User: The target is the sigma factor-like helix-turn-helix DNA-binding protein from Bacillus cereus.

Target sequence (residues unprefixed): MLSIDTGNEETEKILDQLKKKLTFKKEQLQQLVDLVSNFKNLEQQILKLKYIDGMTLEGIGTKLNYSTHYIKVKHAEIMRRIKFAERLKVRG

Starting antibody Fv (heavy H: and light L:, each numbered sequentially): VH: EVKLEESGGGLVQPGGSMKLSCVASRFGFSEYYMNWVRQSPEKGLEWVAQIGNAGSNYATHYAESVKGRFTISRDDSKSSVYLQMNNLRAEDTGIYYCTGNQGRNWGQGTLVTVSA VL: DIVMTQAAPSVPVTPGESVSISCRSSKSLLGLFGITFLYWFLQRPGQSPQLLIYRASNRASGVPDRFSGSGSGTAFTLRISRVEAEDVGVYYCMQNFDDPATFGAGTKLELK

The two are predicted to dock like this:
């Protein structure tokens, strides 16, 4: 059962697309929602621009006024957090 | 359910130091981002510090008002998070809560009084 | 920092009545994936804060269905139907959209 906005099909489609693009190993969409809820504004922007909008990390840096290096570092941090969450056991 | 218990508060002089502890009593502590939040009549609820889990490489973050004076740390083997507070000021007075799991778990709070 | 404003410092209520508590943020709390980073807490006298509502409209575990949250963007409402004596306390909204997380000043629910 999803705990995201239940009347919002567009939100569910975007999150489902993100799940597919990340090859997120947990089966339930709610587990991705819980993970993304821990990401703040910049981290969400990076995820959306790269995996939904198809931008390169260099292009994201230009768009958001950050260096390419900084965006690459943040992206790597995001991916480490995603992989860590994939290994966590389901809590009751 | 996770149960959190803070300790280490008390009376301290301005410029002094104090270390707060928070112990979790249930399995799963290592997954949480842990926070300290303080409460005073003057400022209400105020976030103080956060420490992430192993996935974040235990990243730490601080409110600007405490940066350089406070240090958050954790020991997952003891299910504990700590707040080392140095160079304390009167405005640091308040009840300090540890909280995690996006606000689902709070301890009972420990009172810190900074007074001459 | 995002400023969270609870315009009413207190709201008097008679048990059995319904009440709404308002909160506004200085910046939209709507994330890019449709998640709204707005949280409601109740602090009863002598107790620590307790999560009531997460992500604007979801009830935390164990919270009665007479509590409901609504709103998006910058304006949010906590509704309490059929208020009971145990609902007395201070209600805080909080944002976790940007660092640092920030709280409203609180709205005290008082029995008439």
């Amino acid at each position: 059962m999803l705990s995201i906005d239940t009347g919002n099909e567009e939100t569910e489609k975007i999150l489902d697309q993100l799940k597919k693009k990340l090859t997120f190993k947990k089966e339930q969409l709610q587990q991705l929602v819980d993970l993304v809820s821990n990401f703040k504004n910049l981290e969400q922007q990076i995820l959306k621009l790269k995996y939904i909008d198809g931008m390169t990390l260099e292009g994201i840096g230009t768009k958001l006024n950050y260096s390419t290096h900084y965006i690459k570092v943040k992206h790597a941090e995001i991916m480490r957090r995603i992989k860590f969450a994939e290994r966590l056991k389901v809590r009751g | 359910e996770v149960k959190l218990e803070e300790s280490g508060g008390g009376l301290v002089q301005p410029g002094g130091s104090m270390k707060l502890s928070c112990v979790a009593s249930r399995f799963g502590f290592s997954e949480y981002y842990m926070n300290w939040v303080r409460q005073s009549p003057e400022k209400g609820l105020e976030w103080v510090a956060q420490i992430g889990n192993a996935g974040s490489n235990y990243a730490t973050h601080y409110a600007e008002s405490v940066k350089g004076r406070f240090t958050i740390s954790r020991d997952d083997s003891k299910s504990s998070v700590y707040l080392q507070m140095n160079n304390l000021r009167a405005e640091d007075t308040g009840i300090y809560y540890c909280t995690g799991n996006q606000g689902r778990n709070w301890g009972q709070g420990t009172l810190v009084t900074v007074s001459a | 920092d995002i400023v969270m404003t609870q315009a009413a410092p207190s709201v008097p209520v008679t048990p059995g009545e319904s009440v709404s508590i308002s909160c506004r943020s200085s910046k939209s709390l709507l994330g890019l994936f449709g998640i709204t980073f707005l949280y409601w807490f109740l602090q009863r006298p002598g107790q620590s804060p307790q999560l009531l509502i997460y992500r604007a409209s979801n009830r935390a575990s164990g919270v009665p269905d007479r509590f409901s949250g609504s709103g998006s963007g910058t304006a949010f409402t906590l509704r309490i139907s059929r208020v009971e004596a145990e609902d007395v306390g201070v209600y805080y909204c909080m944002q976790n959209f940007d660092d640092p997380a920030t709280f409203g000043a609180g709205t005290k629910l008082e029995l008439k």

All structures and binding outcomes here are computational estimates, with none measured. What does H:E31L/L:L32M/L:F33L do?

Advisor: H:E31 starts out salt-bridged to R91, L:L32 lies against Q45 and K48, and L:F33 contacts I14, L15, L18, V36 and Q44. Predicted affinity falls. The mutant has no reliable pose, and no single replacement can be blamed.

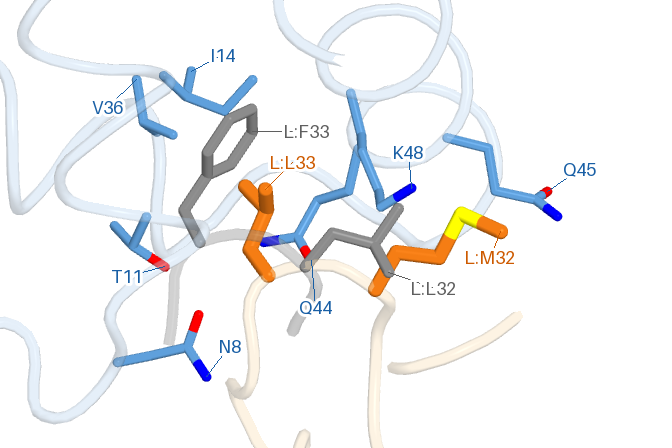
L:F33L and L:L32M are shown near I14, V36, Q44 and K48, with old side chains gray, new ones orange and target residues blue. Here and below, any dashes link polar atoms that lie close in one sampled model; some don't hold up in repeat predictions, and the text doesn't count them.

User: What about H:Y33P/H:N57R/L:P100S?

Advisor: H:Y33 hydrogen-bonds to R81, while the other two make no lasting contact. This combination lowers predicted affinity, leaving no dependable structure to explain why. The starting Fv remains the working design.

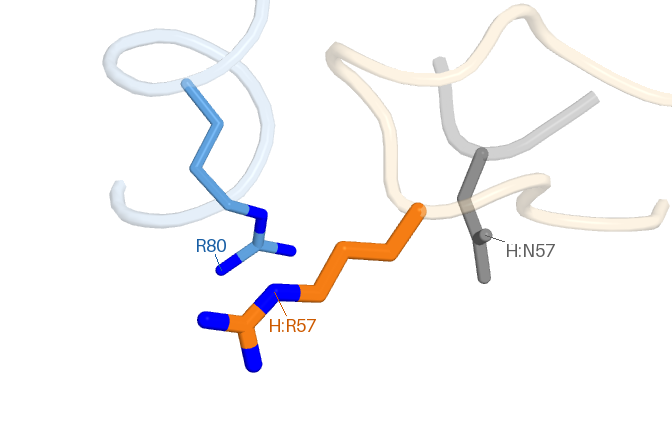
H:N57R is shown with target R80.

User: And H:Y33P/L:L32M/L:I35F?

Advisor: H:Y33 rests on R81, L:L32 has a backbone hydrogen bond to Q44, and L:I35, also in CDR-L1, grazes V36 and S37. Predicted affinity rises, making this the working design. L:F35 packs against L15, V36 and S37, L:M32 keeps Q45 and K48, and H:P33 gives up R81. L:R55 gains a salt bridge to D5. The larger ring may cover the hydrophobic surface better, though its contribution is not isolated.

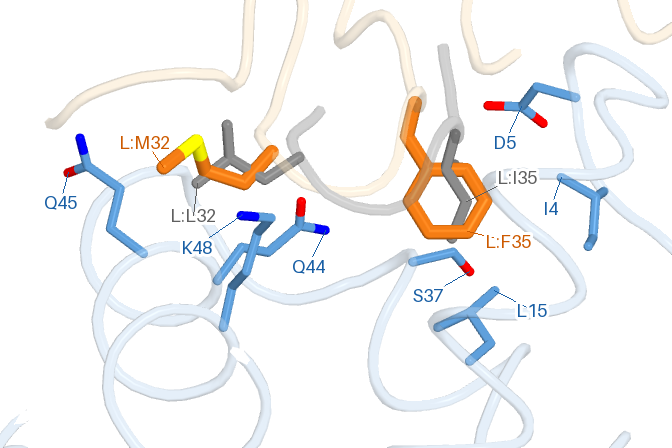
L:I35F and L:L32M appear beside L15, S37, Q45 and K48.

User: What happens with L:R55N?

Advisor: This CDR-L2 arginine pairs with D5 and hydrogen-bonds to S37. Predicted affinity falls sharply, and no clear pose emerges. Short, neutral asparagine probably lacks the reach and charge to engage D5.

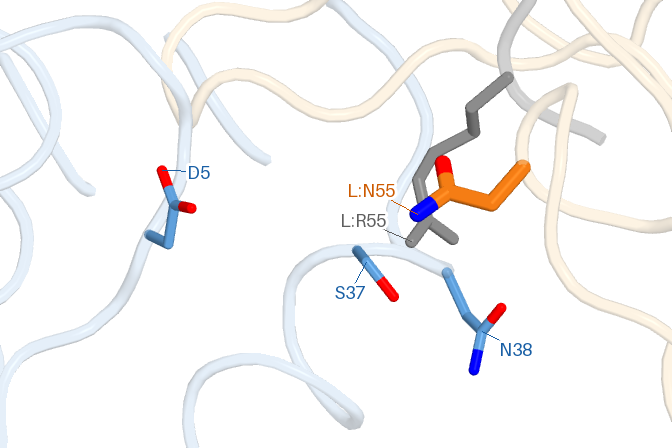
L:R55N is drawn with D5, S37 and N38.

User: How does L:F33L fare alone?

Advisor: The ring contacts I14, L15, L18, V36, Q44, L47 and K48. Predicted affinity holds about level, so the working design keeps phenylalanine. Leucine retains L18, V36, Q44 and K48, while L:M32 picks up L49, apparently enough packing to compensate.

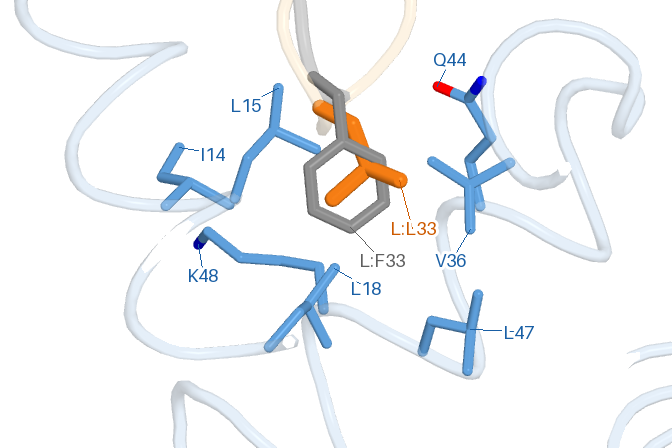
L:F33L sits among I14, L15, L18, V36 and Q44.

User: What about L:R55S?

Advisor: The arginine holds D5 and S37. There is a large fall in predicted affinity, with no trustworthy pose. Serine can hydrogen-bond, but presumably cannot make up for the salt bridge.

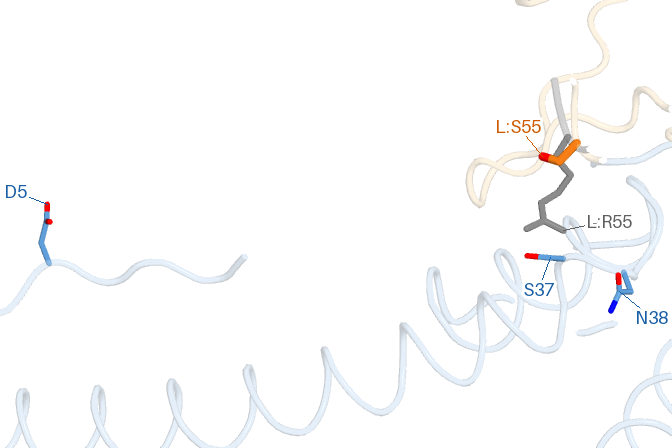
L:R55S appears with D5, S37 and N38.

User: And L:D99E?

Advisor: L:D99 in CDR-L3 forms a salt bridge with K40. Predicted affinity falls. Glutamate only brushes K40, suggesting that its extra methylene misplaces an otherwise suitable charge.

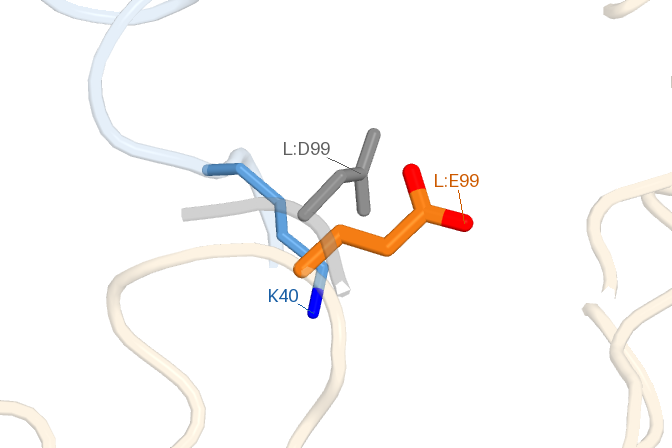
L:D99E is shown beside K40.

User: What does L:F33T do?

Advisor: The phenylalanine lies against the helical patch around L18 and V36. Predicted affinity falls steeply. The mutant cannot be placed reliably, but threonine is probably too small and polar for this hydrophobic surface.

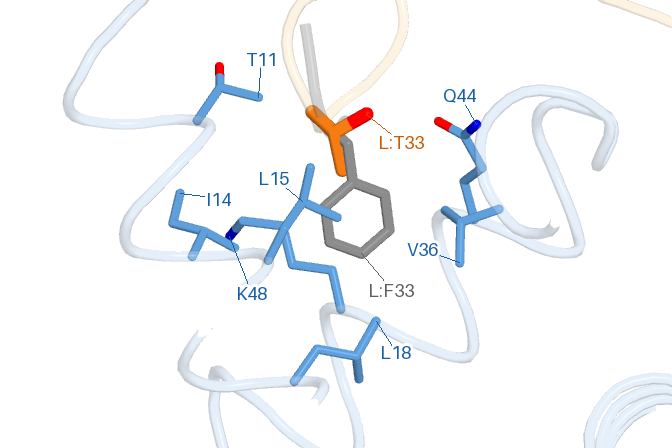
L:F33T is overlaid on the working design's pose near I14, L18, V36 and Q44.

User: How about L:F37L?

Advisor: This CDR-L1 ring rests on S37 and Q44. Predicted affinity rises, and the replacement joins the working design. Leucine lightly touches S37, F39, K40 and Q44, while L:F33 gains a backbone hydrogen bond to Q44. Less bulk may let the loop settle more favorably.

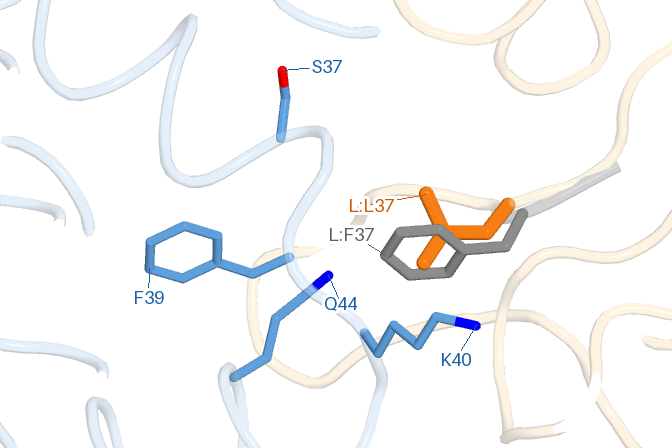
L:F37L is drawn with S37, F39, K40 and Q44.

User: What comes of L:M32L/L:F35I/L:D98G?

Advisor: L:M32 contacts Q45 and K48, L:F35 covers I4, D5, L15, V36 and S37, and L:D98 hydrogen-bonds to N41. Predicted affinity falls a long way, and the pose is unresolved. Losing both the ring and the hydrogen bond could account for it, but the effects cannot be separated.

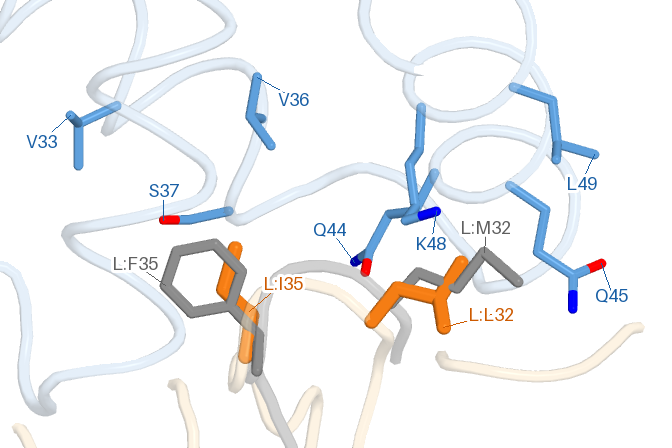
L:F35I and L:M32L appear near V36, S37, Q45 and K48.

User: And L:F97L?

Advisor: L:F97 in CDR-L3 lies against N41, and their backbones share a hydrogen bond. Predicted affinity is essentially unchanged, and the working design stays. Leucine preserves both interactions, so the ring seems dispensable. Some heavy-chain contacts rearrange, with H:E31 gaining R80 and F84 as H:N53 and H:A54 leave F84.

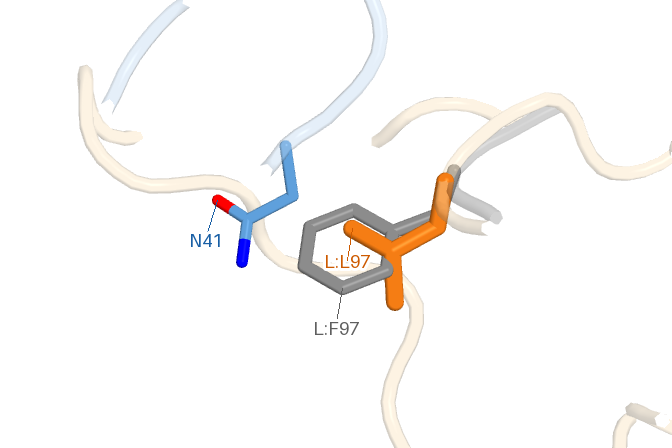
L:F97L is shown against N41.

User: What about L:R55W?

Advisor: The arginine engages D5 and S37. With tryptophan, predicted affinity falls heavily and no convincing pose is found. A bulky neutral ring is probably a poor substitute for a flexible positive side chain.

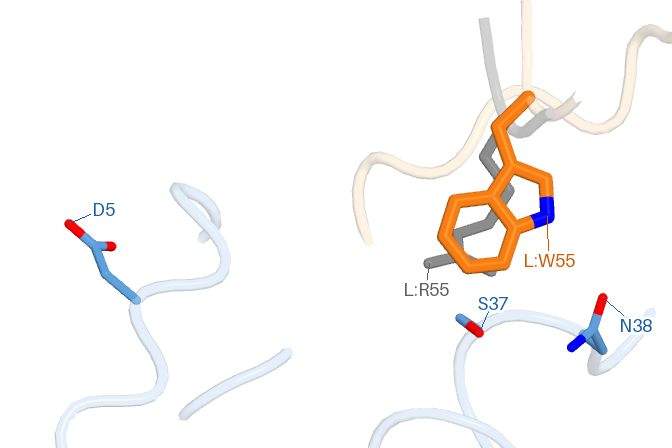
L:R55W is drawn near D5, S37 and N38.

User: What does L:F33L do now that L:L37 is present?

Advisor: The ring still covers the patch around L18, with backbone hydrogen bonds to T11 and Q44. Here predicted affinity rises, and the mutant becomes the working design. Leucine contacts L18, V36, Q44, L47 and K48 and keeps the Q44 bond, while L:F35 trades I4 for Q44. These contacts do not clearly explain the gain, but the earlier neutral result suggests that it depends on L:F37L.

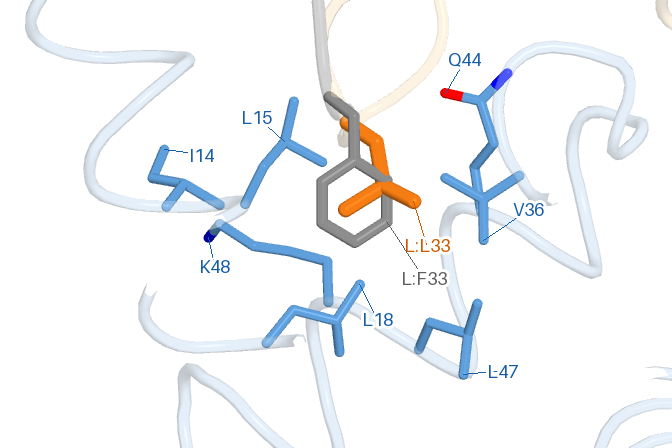
L:F33L appears among L18, V36, Q44, L47 and K48.

User: How does L:R55L fare?

Advisor: The arginine retains its D5 salt bridge and S37 hydrogen bond in the working design. Predicted affinity falls. Leucine makes neither, though it rests on I4 and S37, which may soften the loss. CDR-L1 contacts also change, including loss of L:L33 against L47 and L:F35 against V36.

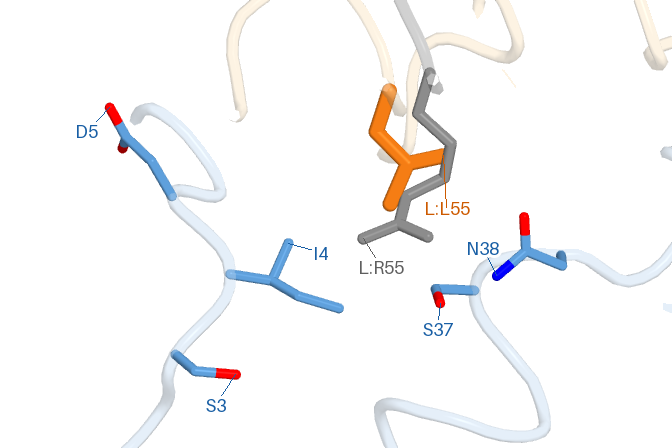
L:R55L is shown with I4, D5 and S37.

User: And L:D98W?

Advisor: This CDR-L3 aspartate hydrogen-bonds to N41. The fall in predicted affinity is large. The binder shifts, tryptophan finds no stable partner, and L:L37 loses K40. The site probably needs a small polar group.

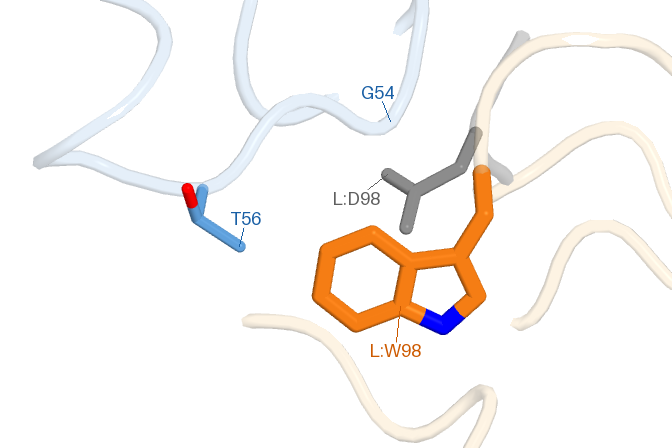
L:D98W is shown near G54 and T56, with the old binder overlaid on the new pose.

User: What happens with H:Q102L?

Advisor: H:Q102 in CDR-H3 touches N38 and hydrogen-bonds to it. Predicted affinity probably falls, so glutamine stays. Leucine keeps the packing, and H:S56 gains contact with E77, but the missing hydrogen bond may outweigh that.

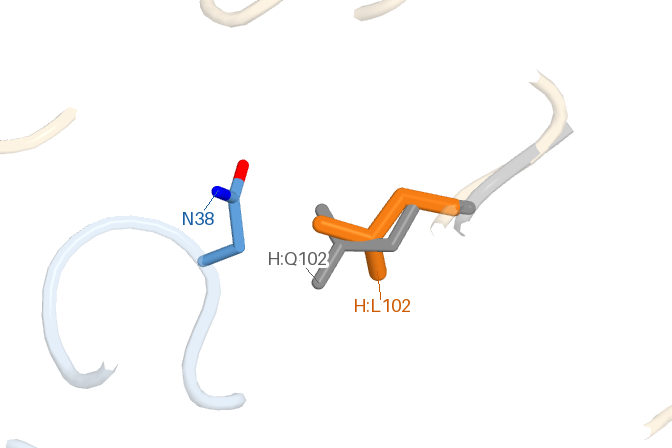
H:Q102L appears beside N38.

User: What about H:Y32W/L:G31K/L:R55Q?

Advisor: H:Y32 skims R91, L:G31 skims Q44, and L:R55 holds D5 and S37. Predicted affinity falls sharply, without a reliable pose. Removing the arginine is a plausible cause given its single replacements, although the other two may contribute.

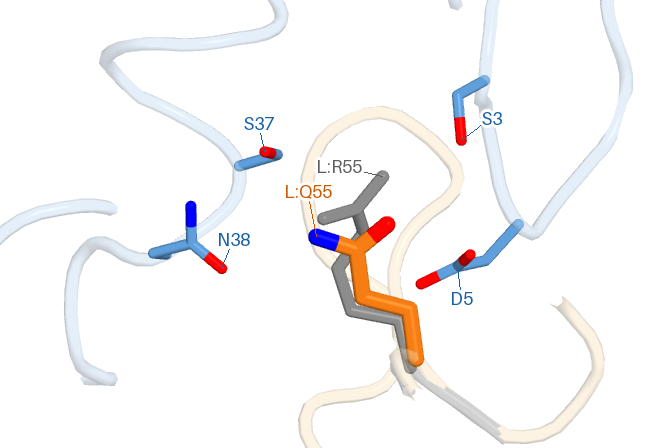
L:R55Q is overlaid on the working design's pose near D5, S37 and N38.

User: Which design is best overall, and what does this target want?

Advisor: The best carries H:Y33P/L:L32M/L:F33L/L:I35F/L:F37L, with predicted affinity far above the start.

Its sequence is: VH: EVKLEESGGGLVQPGGSMKLSCVASRFGFSEYPMNWVRQSPEKGLEWVAQIGNAGSNYATHYAESVKGRFTISRDDSKSSVYLQMNNLRAEDTGIYYCTGNQGRNWGQGTLVTVSA VL: DIVMTQAAPSVPVTPGESVSISCRSSKSLLGMLGFTLLYWFLQRPGQSPQLLIYRASNRASGVPDRFSGSGSGTAFTLRISRVEAEDVGVYYCMQNFDDPATFGAGTKLELK

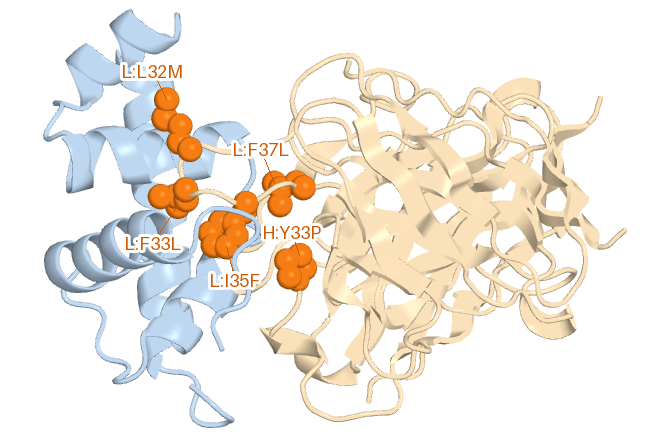
The whole final complex shows the target in pale blue and the binder in pale orange, with side chains that differ from the start as orange spheres.

The predictions favor a hydrophobic CDR-L1 with carefully matched side-chain sizes. L:F35 covers L15, V33 and V36, and L:M32 lies along Q45, K48 and L49, though neither is assessed alone. Leucine is preferred at L:37, beside N38 and K40, and once it is there, also at L:33, against L18, V36 and L47. Threonine at L:33 is best avoided.

Around that patch, they favor precise polar partners: arginine at L:55 for D5 and S37, aspartate at L:98 for N41, aspartate at L:99 for K40 and, less certainly, glutamine at H:102 for N38. L:97 bonds through its backbone and accepts phenylalanine or leucine. L:N96 also bonds to K40, and the heavy chain touches F84 and L88, but the preferences there remain open. The predictions argue against neutral side chains at L:55, tryptophan at L:98 and a longer acid at L:99.